The target is ribosomal RNA small subunit methyltransferase A from Anaplasma platys.

Target sequence: MVNITPLKTPRAMVDYSYLCSVLKMLFHCKRKTILNALKLRVDNAEEVLEKCNIDRNTRAEALSIEKLCVLANSLQAQKIALAE

Starting minibinder: NNYSKKIKKLAKNFIKEIKKIIKELKKELKSEELDPEERKRIEKNINILEELLKEAKAIEKMSSKDDAEELISEFQVFFIKLPYNFEVEITDQ

Predicted complex (target, then binder):
Amino acid sequence: MVNITPLKTPRAMVDYSYLCSVLKMLFHCKRKTILNALKLRVDNAEEVLEKCNIDRNTRAEALSIEKLCVLANSLQAQKIALAE
Amino acid sequence: NNYSKKIKKLAKNFIKEIKKIIKELKKELKSEELDPEERKRIEKNINILEELLKEAKAIEKMSSKDDAEELISEFQVFFIKLPYNFEVEITDQ
Repeated sequence: MVNITPLKTPRAMVDYSYLCSVLKMLFHCKRKTILNALKLRVDNAEEVLEKCNIDRNTRAEALSIEKLCVLANSLQAQKIALAE
Repeated sequence: NNYSKKIKKLAKNFIKEIKKIIKELKKELKSEELDPEERKRIEKNINILEELLKEAKAIEKMSSKDDAEELISEFQVFFIKLPYNFEVEITDQ
């Protein structure tokens, strides 16, 4: 049984479309630590993960939505273009 | 395999619940008591839910010949996005 209740406000302030693009990028790679997924598109992936307090060896599916939004905001602030 | 069946069963349950919430939110939009900011928030939630509904339907329709890893990956993208704007509870029944 599934129950869904809308939140009064989103859990994080993020560009939702950009967040979706980040998620597609992270889950595209099959054998993925977050570092390996990110470095395909992001030159300073190690620095970005460190600033976001994300363990580089964590898998993308283990991150909370809040952590994923922090990562997305950091990438967007650096103007990282994610195709599609 | 068992993962594919479980994921598709979950997708069916999500489809039912998302449709229910969309209907309830559209009913709220017809209320004359909403201020513009509340109306805008409800409209945004409906748009997000309509996109999620399309994703859940696509997951349910994935062929049994599709790679099981692809099905799992598509479900993970769908599932991880839910807490952004919703509280989600899943109970075994």

Every statement about binding here rests on computed assessments of predicted structures, with nothing measured in the lab.

## Mutant 1: N13L + P83L

N13L + P83L was predicted to bind more tightly than the starting design and became the parent sequence. Both positions kept their partners: residue 13, in the binder's first helix, lay against target V2, while residue 83, in the third helix, touched target I65 and made a backbone hydrogen bond to R11. Nearby, binder L82 gained contact with target I4, and binder Y84 formed a hydrogen bond to the backbone of target A12, though some other contacts were lost. Proline fits poorly in helices, so removing it may have let this stretch settle, but neither edit was tested alone.

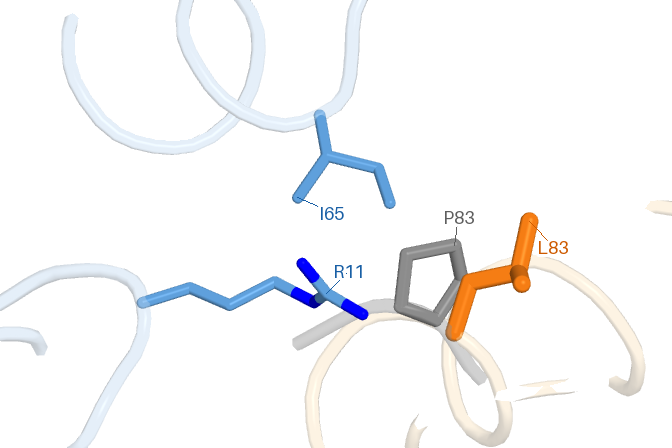
P83L beside target R11 and I65, with the old side chain in gray, the new one in orange and target residues in blue. Each close-up shows one of several predicted models, with close polar atoms joined by dashes; some don't hold up in repeat predictions, and the text doesn't count them.

## Mutant 2: S73V + K81I

With S73V + K81I, both in the third helix, the binder was predicted to bind far more weakly, and the pair was dropped. Binder S73 had hydrogen-bonded to the backbone of target F27; valine lost that bond and rested against F27 and H28. Isoleucine at 81 added target L19 to the lysine's contacts with Y16 and C20. Despite new polar contacts elsewhere, binder V77 lost target F27, and binder Y84 lost target Y16 and L19. One or both β-branched side chains may have shifted the helix off this hydrophobic surface.

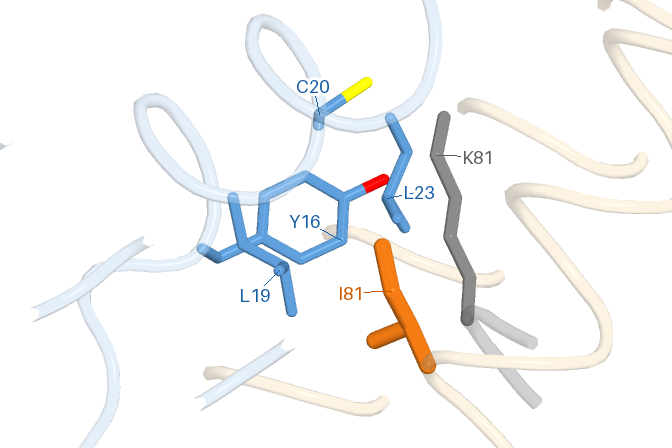
K81I with target Y16, L19, C20 and L23.

## Mutant 3: S73A + E74D

The S73A + E74D mutant was predicted to bind more tightly and was carried forward. Alanine also gave up the serine's hydrogen bond and touched target F27 and H28, so losing that bond probably did not account for mutant 2 by itself. Binder E74 had only grazed target H28, whereas the shorter aspartate hydrogen-bonded to it. A small, helix-favoring residue and a better-placed carboxylate could each have helped.

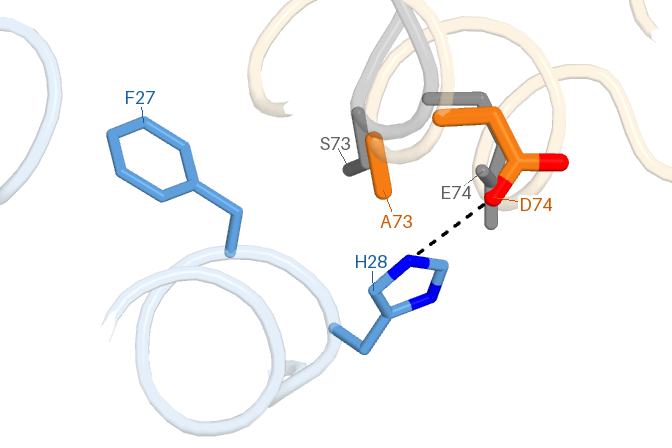
S73A + E74D next to target F27 and H28.

## Mutant 4: N85L

N85L left predicted binding about the same, so the parent sequence stood. The asparagine, at the end of the third helix, had hydrogen-bonded to target Y16. Leucine instead touched target P10 and made a main-chain hydrogen bond with L7. With contacts also gained and lost elsewhere, this looked like an even trade.

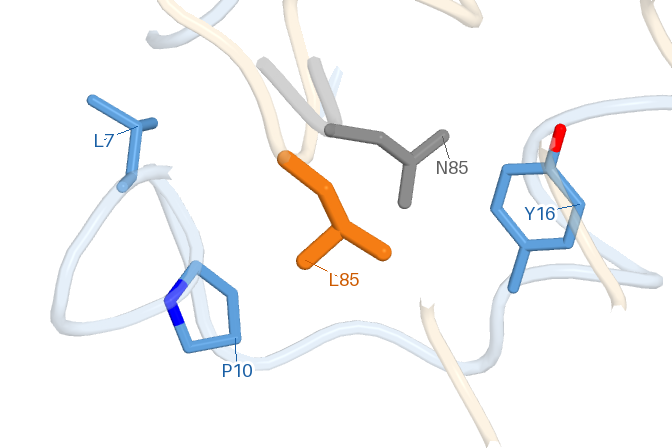
N85L among target L7, P10 and Y16.

## Mutant 5: L25M + Q76N

L25M + Q76N gave a design predicted to bind more tightly, which became the parent sequence. Residue 25, in the first helix, only brushed target P6 before and after. Residue 76, in the third, stayed against target F27 with a shorter amide side chain. Binder I21 and F86 actually lost contact with target P6, so the contacts do not explain the gain.

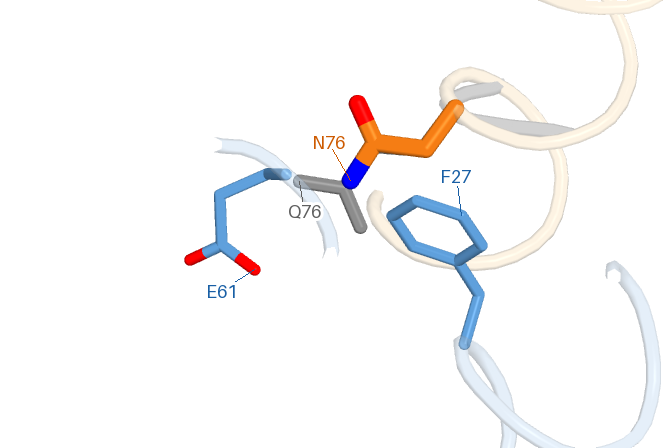
Q76N with target F27 and E61.

## Mutant 6: N85L + E89T

Combined, N85L + E89T were predicted to make the design bind more weakly, and neither was kept. Leucine again exchanged the hydrogen bond to target Y16 for contacts with L7 and P10. Threonine at 89, in the binder's strand, preserved the backbone pairing with target N3. Elsewhere, binder A73 lost target H28, and binder Y84 lost target R11 and A12. Since N85L had been neutral earlier, the cost could have come from E89T, the combination or the changed parent sequence.

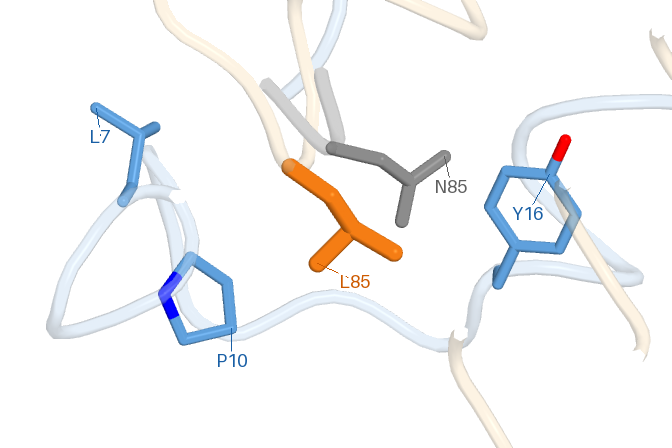
N85L shown against target L7, P10 and Y16.

## Mutant 7: I80M

The single edit I80M was predicted to make the binder bind more tightly, and it joined the parent sequence. From the third helix, isoleucine had contacted a hydrophobic patch formed by target L23, F27 and L68. Methionine kept those and also reached target I65. Its longer, flexible, unbranched side chain probably filled the patch more completely.

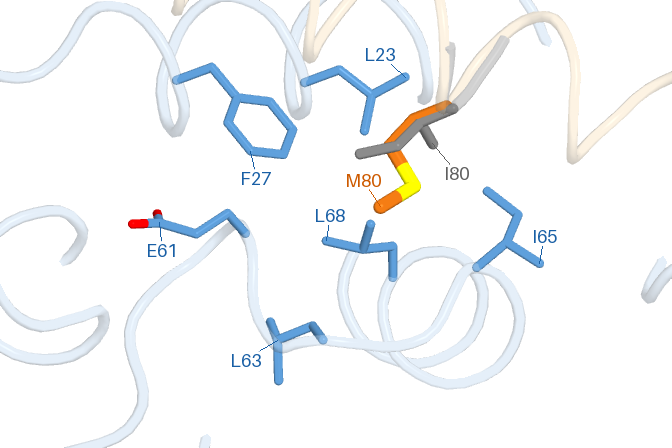
I80M amid target L23, F27, E61, L63, I65 and L68.

## Mutant 8: E24K + T91S

E24K + T91S made no appreciable difference to predicted binding and was set aside. Residue 24, in the first helix, had no lasting target contact with either charge. Residue 91, in the strand, paired with target M1 through the main chain, which serine did just as threonine had.

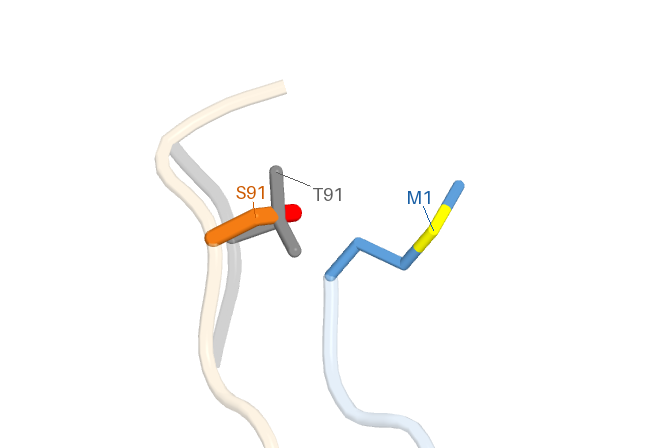
T91S beside target M1.

## Mutant 9: M25Y + E89L

After M25Y + E89L, the design was predicted to bind about as tightly as before, and the parent sequence stayed. Even tyrosine at 25 made only glancing contact with target P6. Leucine at 89 retained the backbone hydrogen bond to target N3, an interaction that does not use the glutamate's charge.

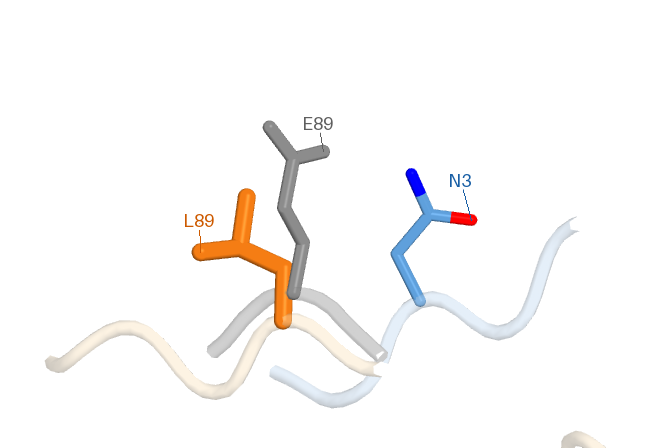
E89L alongside target N3.

## Mutant 10: F14Y + L83I

Predicted binding was essentially unchanged by F14Y + L83I, which was not adopted. The aromatic ring at 14, in the first helix, met target V2 with or without a hydroxyl. Isoleucine at 83 kept both the backbone bond to target R11 and the contact with I65, as might be expected of a conservative swap.

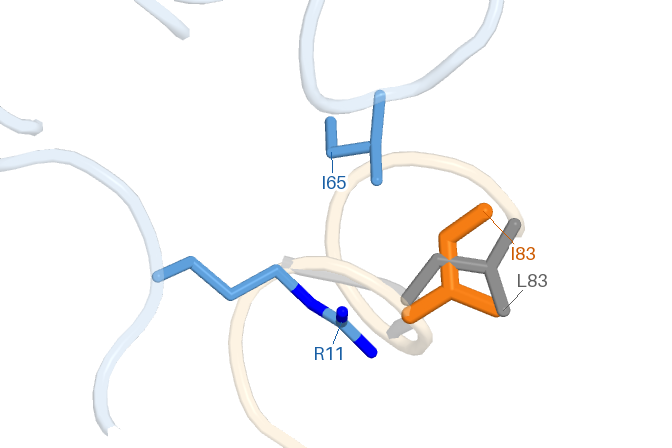
L83I with target R11 and I65.

## Mutant 11: E17M + L83Q

E17M + L83Q came out level with the parent sequence in predicted binding and was not kept. In the first helix, binder E17 had lain along target V2, N3 and I4, while methionine reached only V2. Glutamine at 83 held the leucine's contacts despite being polar. Binder E87 gained a salt bridge to target R11, which may have offset any loss at 17.

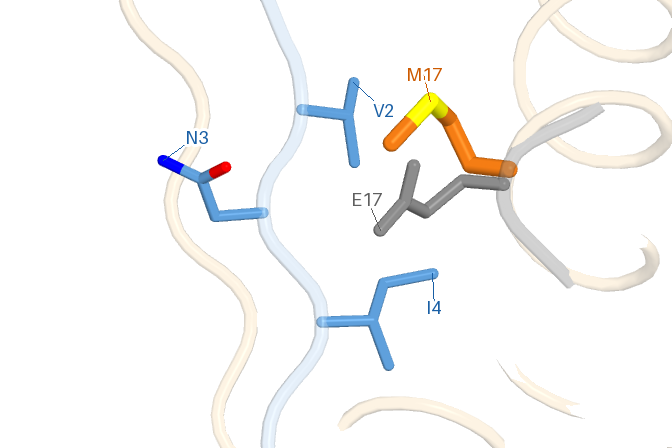
E17M near target V2, N3 and I4.

## Mutant 12: E37K + L83A

The E37K + L83A mutant was predicted to bind neither more tightly nor more weakly, leaving the parent sequence in place. Residue 37, in the second helix, had no persistent target contact either way. Alanine at 83 lost target I65 but kept the backbone bond to R11, and the salt bridge from binder E87 appeared again. A large side chain at 83 thus seemed dispensable; if P83L had helped earlier, removing proline was the likelier reason.

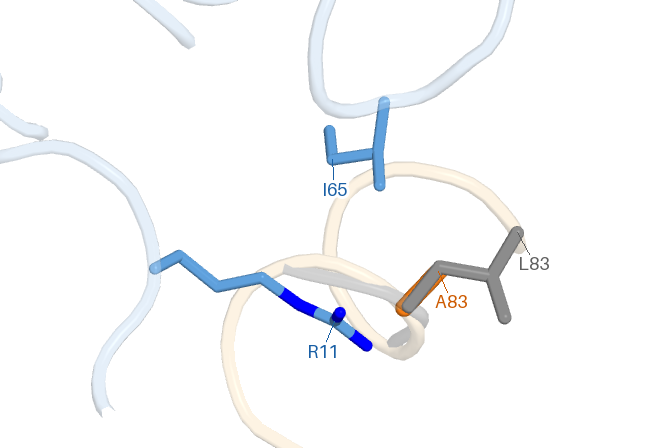
L83A next to target R11 and I65.

## Mutant 13: E70M + L82S

E70M + L82S was predicted to bind more weakly and was discarded. Each of these third-helix edits removed an interaction: methionine lost the glutamate's hydrogen bond to target H28, and the small, polar serine lost the leucine's hydrophobic contact with target I4. Binder A73 also came away from target F27, and binder Y84 from target R11 and I65. This mutant alone could not show which edit cost more.

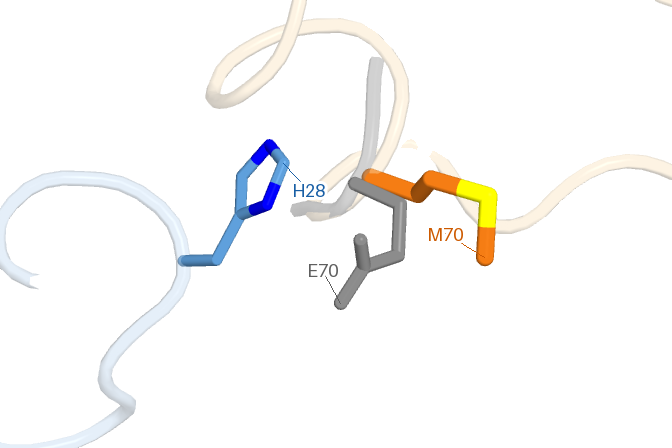
E70M beside target H28.

## Mutant 14: L83M + E87D

With L83M + E87D, predicted binding held steady, and the edits were not carried forward. Methionine at 83 kept the backbone bond to target R11 but lost I65. In the strand, aspartate at 87 retained the pairing with target T5 and the contact with L7, adding a hydrogen bond to the K8 backbone and a salt bridge to R11. Such polar contacts compete with water, which may be why they brought no net gain.

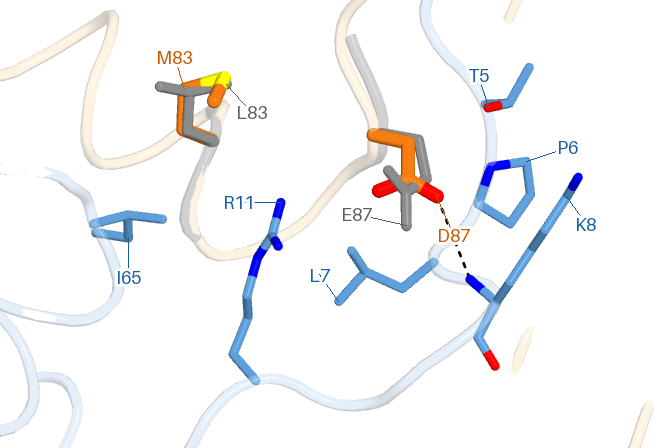
L83M + E87D with target T5, P6, L7, K8, R11 and I65.

## Mutant 15: L82F + E89Y

A design carrying L82F + E89Y was predicted to bind more weakly, so the parent sequence was retained. Phenylalanine at 82 still touched target I4, and tyrosine at 89 still paired with target N3, although binder E17 lost its contact with N3. The contacts explain little here. Either bulky ring might have crowded the target's N-terminal strand.

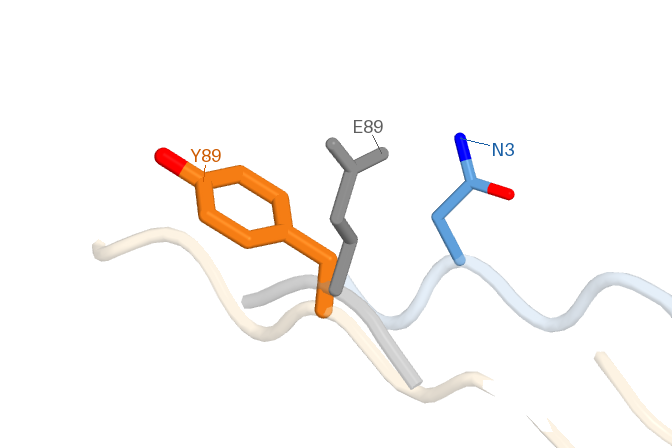
E89Y next to target N3.

## Mutant 16: E70K + E89T

E70K + E89T was predicted to bind much like the parent sequence and did not replace it. Lysine at 70 lost the hydrogen bond to target H28, while threonine at 89 maintained the pairing with target N3. The bond from binder E70 therefore looked expendable, which points toward L82S as the costlier edit in mutant 13 without proving it.

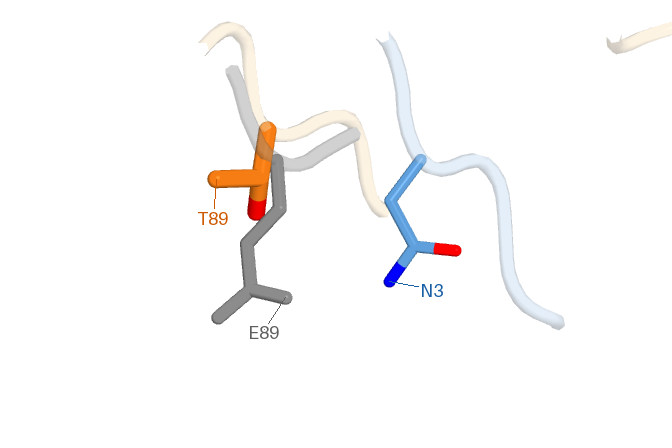
E89T alongside target N3.

## Mutant 17: A68N

A68N had no clear effect on predicted binding and was left out. Neither alanine nor asparagine at this third-helix position engaged the target consistently, so the added amide had no evident partner across the interface.

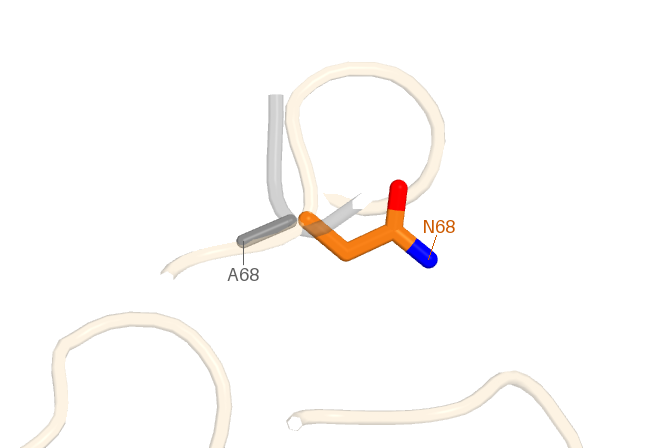
A68N, with no target residue near enough to be drawn.

## Mutant 18: E89T

On its own, E89T left the design predicted to bind about equally well, and it was not kept. The main-chain hydrogen bond to target N3 survived, as it had with every residue tried at 89. Both edits of mutant 6 had now been neutral singly, suggesting that its loss depended on their combination or on that particular parent sequence.

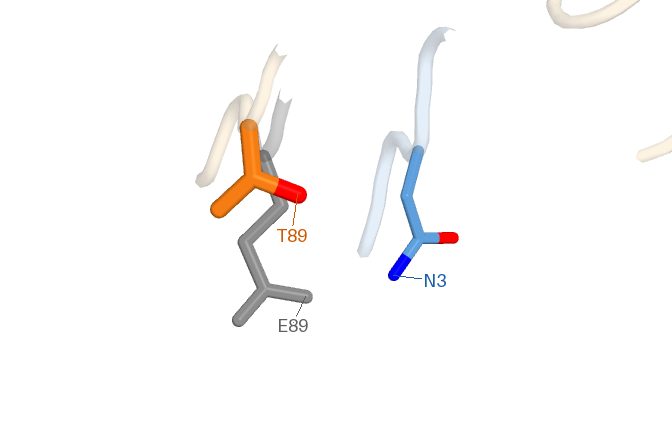
E89T with target N3.

## The resulting design

The best design was mutant 7, which carried N13L + L25M + S73A + E74D + Q76N + I80M + P83L. It was predicted to bind far more tightly than the starting design, with a confidently modelled interface.

Final sequence: NNYSKKIKKLAKLFIKEIKKIIKEMKKELKSEELDPEERKRIEKNINILEELLKEAKAIEKMSSKDDAEELIADFNVFFMKLLYNFEVEITDQ

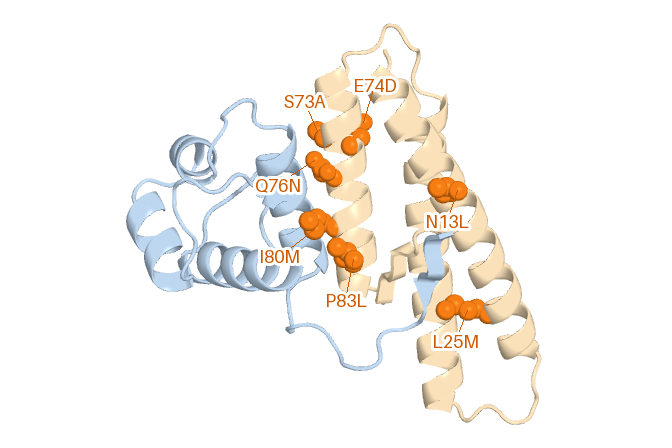
The whole final complex, with the target in pale blue, the binder in pale orange and side chains that differ from the start as orange spheres.

## What this target wants

The predictions favor a binder helix laid across the target's hydrophobic helical surface. The clearest preference is for methionine at binder position 80, long and flexible enough to span target L23, F27, I65 and L68. Binder V77 and Y84 flank it, the tyrosine reaching target V14, Y16, L19, I65 and C69. Neither was edited, but Y84 lost contacts in most mutants predicted to bind more weakly. Near target F27 and H28, the favored binder has a small alanine at 73, a hydrogen-bonding aspartate at 74 and asparagine at 76, though each arrived as part of a pair.

The models also favor a binder strand whose residues 87, 89 and 91 pair with target T5, N3 and M1. These are backbone bonds, and they tolerated varied side chains. Beside them, a medium-sized aliphatic residue such as leucine appears to suit binder position 82, against target I4, while position 83 accepted every replacement tried for its proline.

The predictions argue against β-branched residues at binder positions 73 and 81 together, against combining N85L with E89T and, more tentatively, against a small polar or bulky aromatic residue at 82. They give little reason to pursue extra salt bridges or charge changes away from the interface.